Researcher: Which surface of the target, a DUF951 domain-containing protein, does this antibody Fv cover?

Modeller: It covers a loop, parts of several strands and a helix, where lysines and arginines sit alongside hydrophobic and acidic side chains. Every structure and effect on binding here comes from computation, not experiment.

Researcher: The target sequence is: MPLKLNVGDIVVLKKSHPCGGNEFEIKRVGMDFRIKCIKCGKELWIDRVNLEKRVRKVMQAEGGEEKA

The starting binder is: VH: QVQLVQSGAEVKKPGASVKVSCKAFGYDFIFDDIHWVRQAPGQGLEWVGWIDPEDGLTKYAQKFQGRVTMTRDTSISTAYMELSRLRSDDTAVYYCAREFSNVLTMALDVWGQGTMVTVSS VL: DIQMTQSPSSVSASVGDRVTIACRASQDIDDQLNWYQQRPGKAPQLLIYAADTLQSGVPSRFSGSGSGTDFTLTINSLQPEDFATYYCQQGNNDIYTFGGGTKLEIK

This is the structural model for those sequences.
Amino acid sequence: MPLKLNVGDIVVLKKSHPCGGNEFEIKRVGMDFRIKCIKCGKELWIDRVNLEKRVRKVMQAEGGEEKA
Amino acid sequence: QVQLVQSGAEVKKPGASVKVSCKAFGYDFIFDDIHWVRQAPGQGLEWVGWIDPEDGLTKYAQKFQGRVTMTRDTSISTAYMELSRLRSDDTAVYYCAREFSNVLTMALDVWGQGTMVTVSS
Amino acid sequence: DIQMTQSPSSVSASVGDRVTIACRASQDIDDQLNWYQQRPGKAPQLLIYAADTLQSGVPSRFSGSGSGTDFTLTINSLQPEDFATYYCQQGNNDIYTFGGGTKLEIK
């Protein structure tokens, strides 16, 4: 089952970007993903299979609220 | 000082199995996949598969399905590749390699020295 | 699986020459193309990742370019240590494939 990933979601990955950040914002969803390192703002492409293998956690963009 | 050190050369007869080890130094073993790549004499590089040391998940090239098993022992930072039912065209140097630690590029940045496996009758 | 086709399979050149090596993927791989150098009797070494980014310690005479399906490796002003075999590689969908290699020989 593929992960449910939407534009604006934050993914925590197993591997850091070279700047030391491991949190990435989903910028584009399609055949490939465009993701942005939260720490330094750099963007990169990654295919769904490779991304899903490396995701530790998904923090959904709120449309719904996190608990108060 | 990231380094992968492999076990020594092996000579095997057809039908036997071989198990090659790859010990990692200088980084946290569980964070980066270990790949196995072979090279027959005078030939190019051929990907065999990978193992995720964290959970032991594997993926194998279709050509090796059913004959290869990749394992690891995290307590000694060592990955293993076992190839069974050997035949003469399995003669090759077998390399282990680390998937790049700091970037999502699917690149292999550190390679072991290689293990020659010779299959002859 | 994504097939990687390298050309030429071999090339003869002299110290100081400029050499270009091509790699073509059977389908779009964005910029996820890596290059390796393998000197005789040695393990491969990562040279370029993400199509155009030099690995640490790689001399600036090496450069990579391309995106999608067509990629090139260029070596400006060949040095004696550059005579080796070069491989391209991709890893989309957790399945890794290498090109057939390009052997660079001294003329």

Binder residues carry H: for the heavy chain or L: for the light, and unprefixed residues are the target's. Numbering is sequential along each chain. Each step edits the parent, the best design so far.

The first step changes H:Glu54 to Arg in CDR-H2, where the glutamate forms salt bridges with Lys14 and Arg56. Is that expected to enhance or reduce affinity?

Modeller: It is expected to reduce it. The variant has no reliable predicted placement on the target. A positive side chain facing two positive target residues probably repels them.

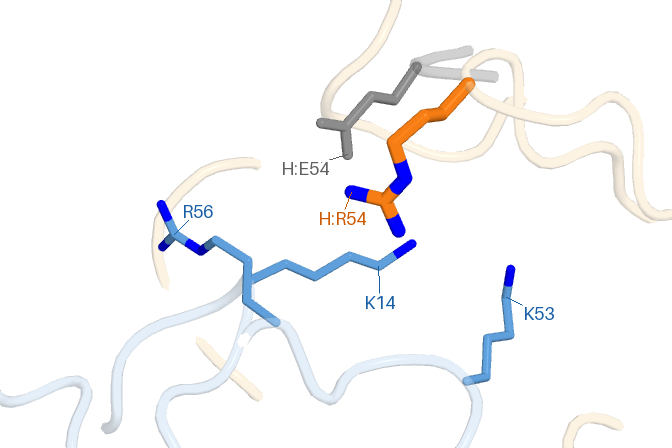
H:Glu54 to Arg near Lys14, Lys53 and Arg56, with the old side chain gray, the new one orange and target residues blue. These views use one predicted model apiece and draw its polar contacts as dashes; the text goes by what most predictions agree on, which may be fewer bonds.

Researcher: In CDR-H3, H:Glu99 pairs with Lys15 and Arg54. Evaluate the effect of H:Glu99 to Arg on affinity.

Modeller: Predicted affinity decreases, and the binding pose is uncertain. The charge reversal likely turns two attractions into repulsions.

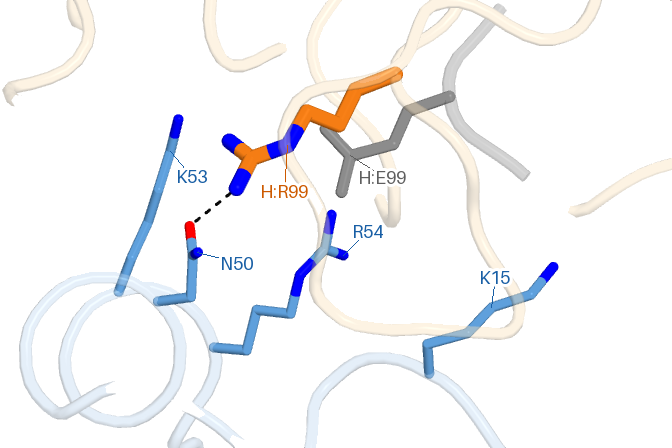
H:Glu99 to Arg, shown with Lys15, Asn50, Lys53 and Arg54.

Researcher: H:Asp52 in CDR-H2 bridges to Lys14 and Lys53, while L:Gln32 in CDR-L1 hydrogen-bonds to the backbone of Trp45. Gain, loss or no change from H:Asp52 to Trp with L:Gln32 to Ile?

Modeller: A predicted loss, with no dependable pose. Tryptophan cannot balance the lysines' charge, and an isoleucine side chain cannot hydrogen-bond, so either edit could be responsible.

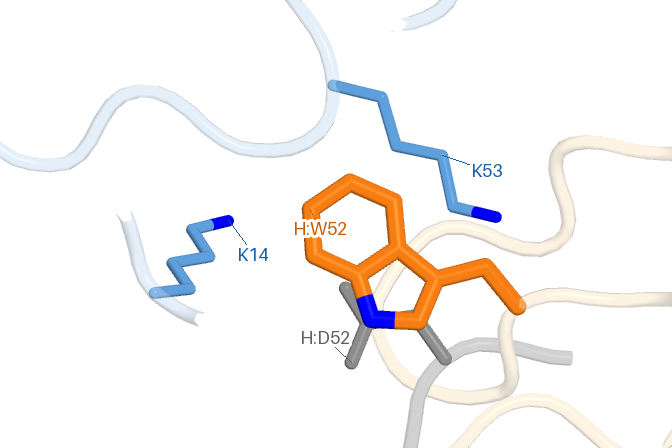
H:Asp52 to Trp beside Lys14 and Lys53.

Researcher: Next come H:Leu104 to Ser in CDR-H3 and L:Asp94 to Gly in CDR-L3. The leucine rests against Leu13, Leu44 and Ile46, and the aspartate against Val49. Is it correct to say this variant outperforms the parent?

Modeller: No, predicted binding is on par, and the parent stays. H:Ser104 keeps only Ile46, and L:Gly94 just grazes Val49 and Asn50. Meanwhile H:Val103 moves from Pro18 to Leu13 and Lys15, and H:Asn102 takes over Pro18. That rearrangement may make up for the lost packing.

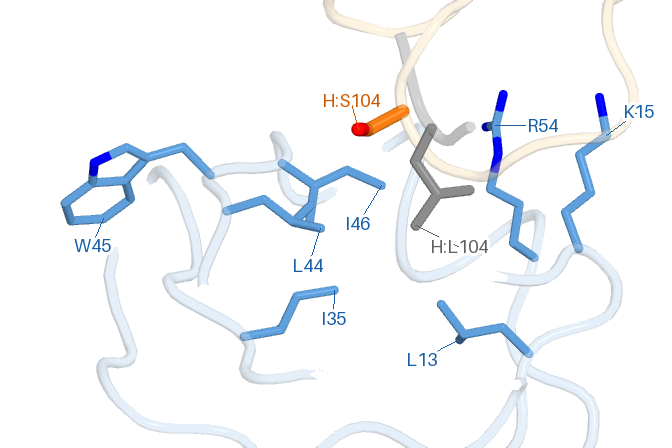
H:Leu104 to Ser among target residues including Leu13, Leu44 and Ile46.

Researcher: H:Asp33 in CDR-H1 forms a salt bridge with Lys53, and L:Asn92 in CDR-L3 lies against Asp47. Does H:Asp33 to Tyr with L:Asn92 to Arg reduce affinity?

Modeller: Yes, modelled affinity seems to decrease, and the binder cannot be placed with confidence. Arginine might seem suited to Asp47, but the lost salt bridge or the added bulk at either site could outweigh any attraction.

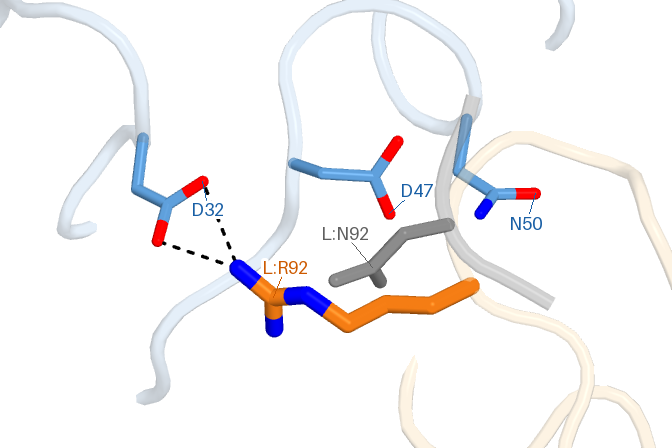
L:Asn92 to Arg with the target's Asp32, Asp47 and Asn50.

Researcher: H:Asp32 in CDR-H1 pairs with Lys15, and H:Glu54 with Lys14 and Arg56. Is binding enhanced by H:Asp32 to Gly together with H:Glu54 to Asn?

Modeller: No, it is predicted to diminish, and no clear pose emerges. Removing two negative charges plausibly weakens attraction to this basic patch, and glycine may loosen the loop. Their separate effects are unknown.

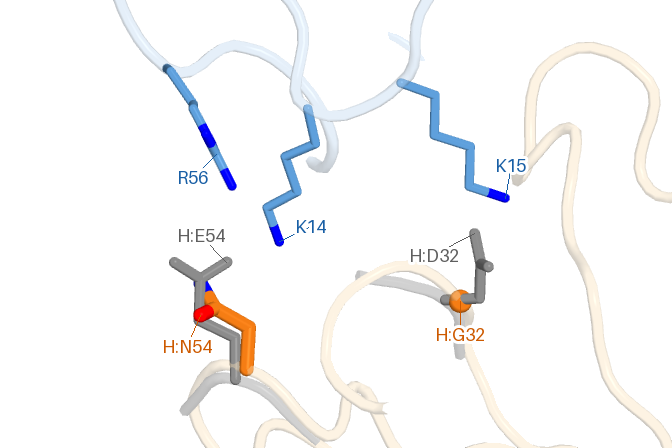
H:Glu54 to Asn and H:Asp32 to Gly, overlaid on the parent's pose, with Lys14, Lys15 and Arg56.

Researcher: In CDR-H3, H:Phe100 makes a backbone hydrogen bond to Lys15, and H:Leu104 contacts Leu13, Leu44 and Ile46. Should H:Phe100 to Val with H:Leu104 to Gln enhance or reduce affinity?

Modeller: The pair is expected to enhance it, and this variant becomes the parent. H:Val100 keeps the backbone bond, which needs no particular side chain. H:Gln104 and H:Asn102 settle against Pro18, while H:Val103 leaves it for Leu13 and Phe24. The loop may fit better with that valine on the hydrophobic patch, though neither edit can be credited alone.

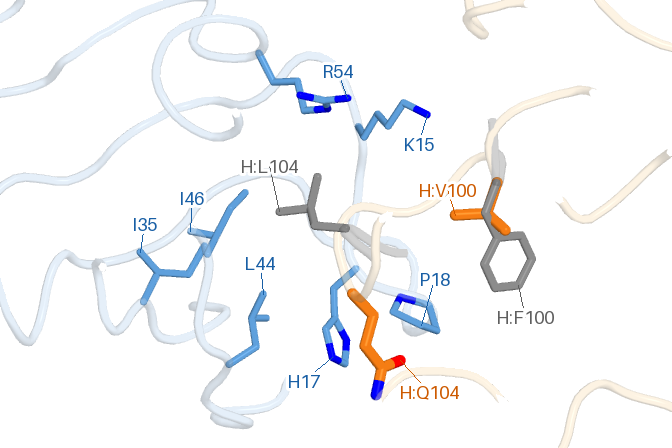
H:Leu104 to Gln and H:Phe100 to Val, with residues including Lys15, Pro18, Leu44 and Ile46.

Researcher: L:Asp30 in CDR-L1 touches Trp45 and sits close to the target's Asp32. How does L:Asp30 to Met affect affinity?

Modeller: Predicted affinity increases greatly, and the edit is carried forward. L:Met30 lies against both Asp32 and Trp45. It probably relieves repulsion between two acids while offering a flexible, nonpolar side chain to the tryptophan ring.

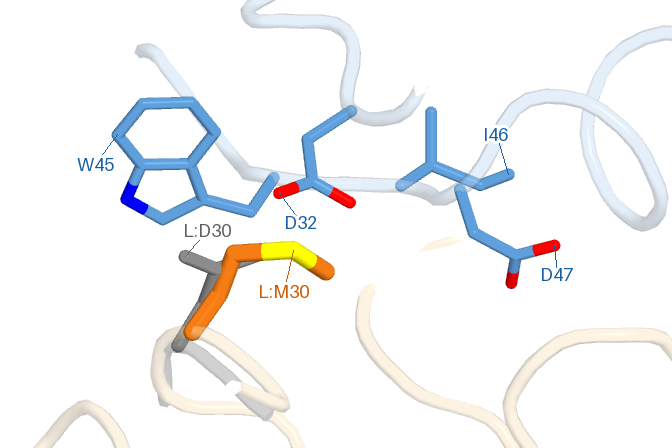
L:Asp30 to Met with the target's Asp32, Trp45, Ile46 and Asp47.

Researcher: H:Val103 in CDR-H3 now nestles against Lys15 and Phe24, and its backbone hydrogen-bonds to that of Ser16. Gain, loss or no change from H:Val103 to Thr?

Modeller: A large predicted loss, without a trustworthy pose. Threonine has nearly valine's shape but replaces a methyl group with a hydroxyl. Burying that polar group beside Phe24 is probably costly.

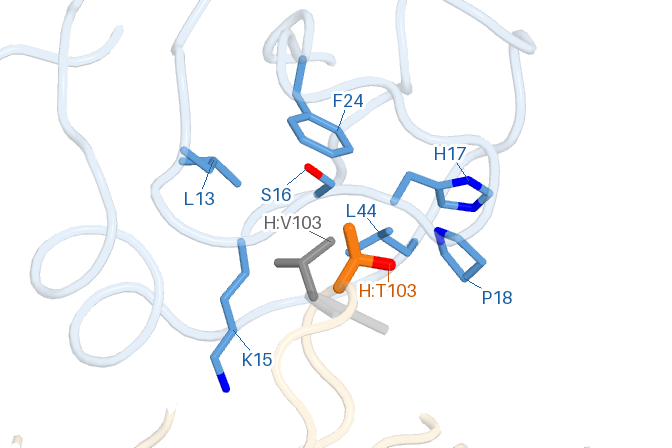
H:Val103 to Thr, overlaid on the parent's pose, with residues including Lys15, Ser16 and Phe24.

Researcher: L:Asn93 in CDR-L3 makes a backbone hydrogen bond to Asp47 and touches Val49. Is it fair to say L:Asn93 to Phe outperforms the parent?

Modeller: No, it is predicted to underperform by a wide margin. The binder shifts, with L:Phe93 against Asp32 and Trp45, L:Met30 reaching Glu43 and Leu44, and H:Trp50 trading Lys53 for Val49. The salt bridges from H:Asp52 to Lys14 and from H:Glu54 to Arg56 disappear. Accommodating the ring apparently disturbs the heavy chain's fit too.

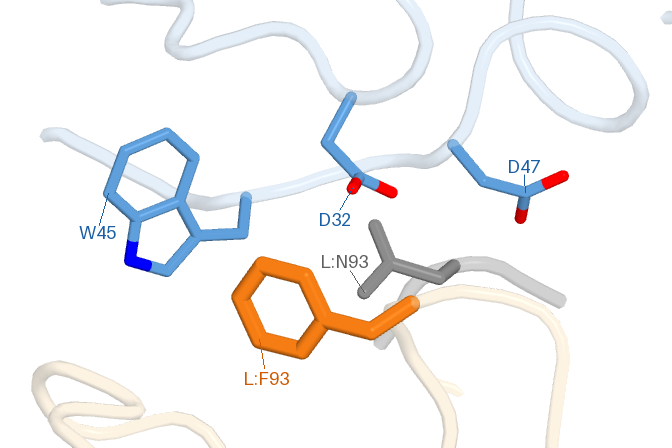
L:Asn93 to Phe, with the parent overlaid on the variant's pose, near the target's Asp32, Trp45 and Asp47.

Researcher: H:Asp33 pairs with Lys53, while L:Asp31 in CDR-L1 only brushes Trp45. Does H:Asp33 to Phe with L:Asp31 to Trp reduce affinity?

Modeller: Yes, computed affinity seems to fall sharply, and the pose is unresolved. Losing the salt bridge may contribute, as may crowding by either aromatic ring.

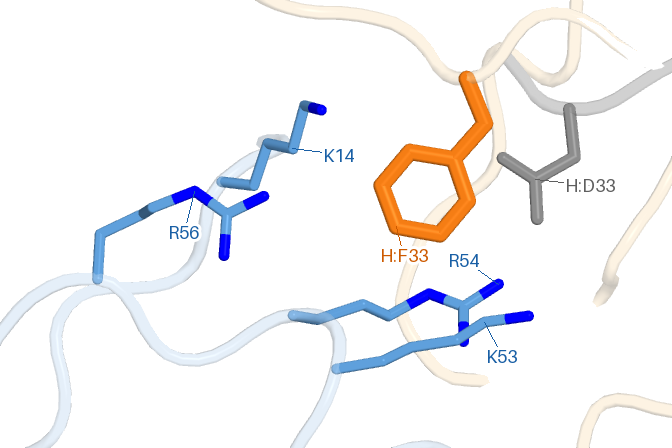
H:Asp33 to Phe with Lys14, Lys53, Arg54 and Arg56.

Researcher: Now take H:Asp33 to Tyr, again replacing a partner of Lys53, with H:Gln104 to Trp, where the glutamine rests on Pro18. Is binding enhanced?

Modeller: No, predicted binding is greatly diminished, with no convincing pose. All three variants with an aromatic replacing H:Asp33 fare worse, suggesting that the acid matters. Each carries a second edit, however, and here tryptophan could disrupt CDR-H3.

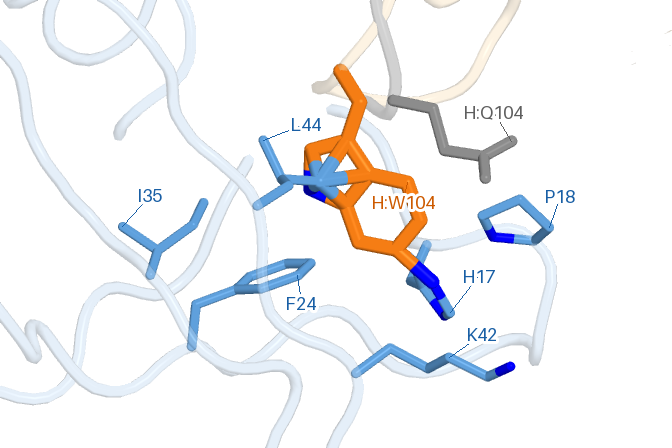
H:Gln104 to Trp among residues including His17, Pro18, Phe24 and Leu44.

Researcher: H:Glu99 bridges to Lys15 and Arg54, and L:Asn93 contacts Asp47 and Val49. Is H:Glu99 to Arg with L:Asn93 to Val expected to raise or lower affinity?

Modeller: It is expected to lower it substantially, and the binder's placement is uncertain. The charge reversal is already unfavorable alone in the starting design, so repulsion is a likely cause. What valine adds is unclear.

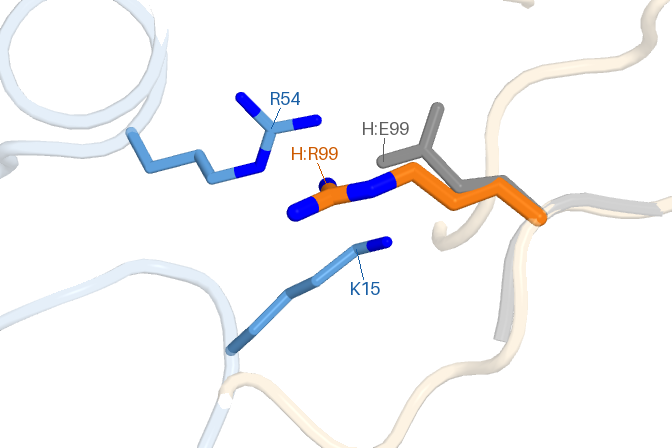
H:Glu99 to Arg, overlaid on the parent's pose, beside Lys15 and Arg54.

Researcher: Evaluate L:Asp31 to Leu on its own, where the aspartate makes only glancing contact with Trp45.

Modeller: Predicted affinity decreases steeply. The leucine finds no stable target contact, and H:Met106 loses its packing against Arg54. These contacts do not explain so large an effect.

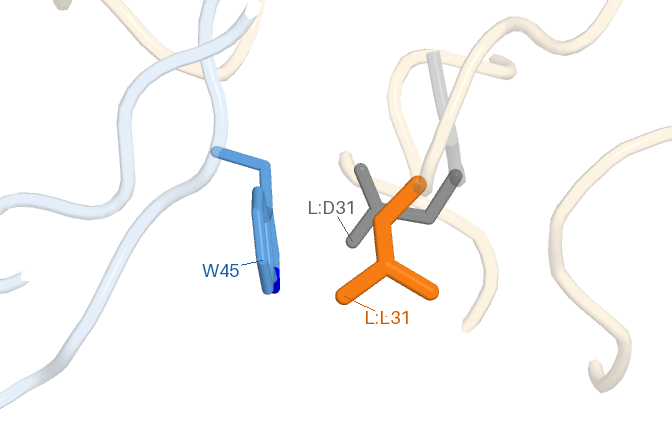
L:Asp31 to Leu, shown with Trp45.

Researcher: H:Phe31 in CDR-H1 skims Lys14 and Lys15, and H:Val100 holds the backbone bond to Lys15. Gain, loss or no change from H:Phe31 to Asp with H:Val100 to Thr?

Modeller: A predicted gain, and both edits enter the parent. H:Asp31 hardly touches Lys14, and H:Thr100 keeps the backbone bond. The new contacts lie elsewhere: H:Ile30 makes a backbone hydrogen bond to Lys14, H:Asp33 bridges to Arg54, and the backbones of H:Ser101 and Ser16 pair up. Extra negative charge near the lysines, or better seated loops, may help, but the edits are not separated.

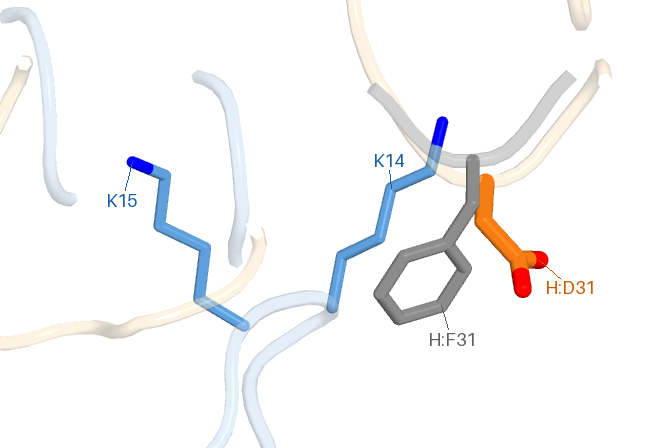
H:Phe31 to Asp beside Lys14 and Lys15.

Researcher: H:Glu54 pairs with Lys14 and Arg56, and H:Ser101 in CDR-H3 has that bond to Ser16. Is it correct that H:Glu54 to Asp with H:Ser101 to Lys outperforms the parent?

Modeller: No, modelled binding is about level, so the parent stays. H:Lys101 preserves the backbone bond. The shorter H:Asp54 has no lasting contact, and H:Ile30 loses its bond to Lys14. The glutamate's salt bridges may therefore be dispensable while a negative charge remains, unless the lysine compensates.

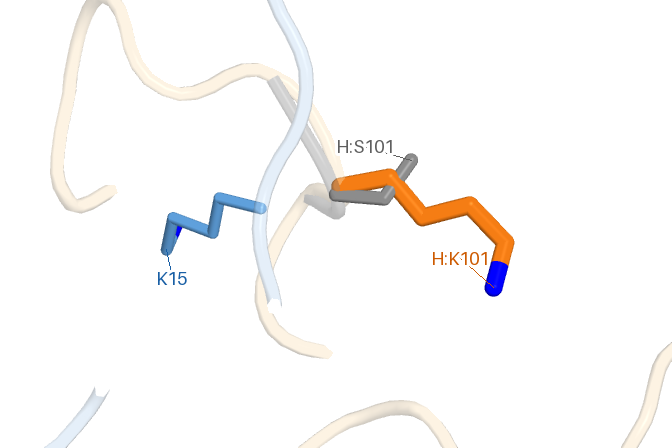
H:Ser101 to Lys, shown with Lys15.

Researcher: Which design ranks best overall?

Modeller: The one carrying H:Phe31 to Asp, H:Phe100 to Thr, H:Leu104 to Gln and L:Asp30 to Met. It is predicted to bind far better than the start, with a confidently modelled interface.

Its sequence is: VH: QVQLVQSGAEVKKPGASVKVSCKAFGYDFIDDDIHWVRQAPGQGLEWVGWIDPEDGLTKYAQKFQGRVTMTRDTSISTAYMELSRLRSDDTAVYYCARETSNVQTMALDVWGQGTMVTVSS VL: DIQMTQSPSSVSASVGDRVTIACRASQDIMDQLNWYQQRPGKAPQLLIYAADTLQSGVPSRFSGSGSGTDFTLTINSLQPEDFATYYCQQGNNDIYTFGGGTKLEIK

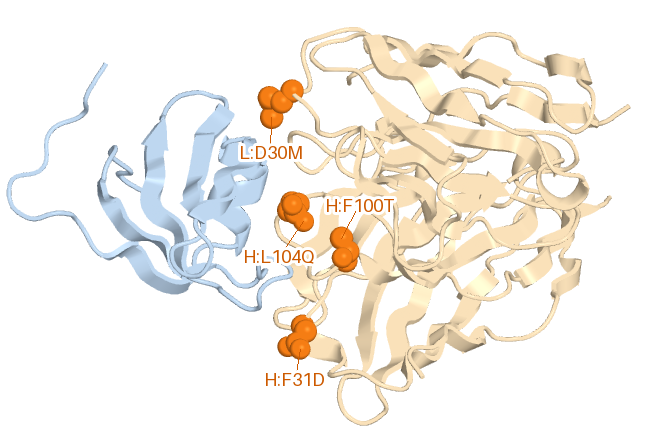
The whole final complex, with the target pale blue, the binder pale orange and side chains that differ from the start as orange spheres.

Researcher: What does this target want from a binder?

Modeller: The predictions favor heavy-chain acids facing Lys14, Lys15, Lys53, Arg54 and Arg56. H:Asp33, H:Asp52, H:Glu54 and H:Glu99 supply the salt bridges, although the two aspartates are only changed in paired edits.

They also favor a CDR-H3 that makes backbone hydrogen bonds to Lys15 and Ser16, with nonpolar H:Val103 against Phe24 and Leu44, and H:Gln104 beside Pro18. Positions H:100 and H:101 keep their bonds with different side chains. In the light chain, the preference is for uncharged, hydrophobic H-bond-free packing by L:Met30 at Asp32 and Trp45, for small, polar L:Asn93 at Asp47 and Val49, and for keeping L:Asp31 despite its scant contact.

They argue against arginine at H:54 or H:99, an acid at L:30, a hydroxyl at H:103, a bulky ring at L:93 and, less certainly, aromatics in place of the acids at H:33 and H:52.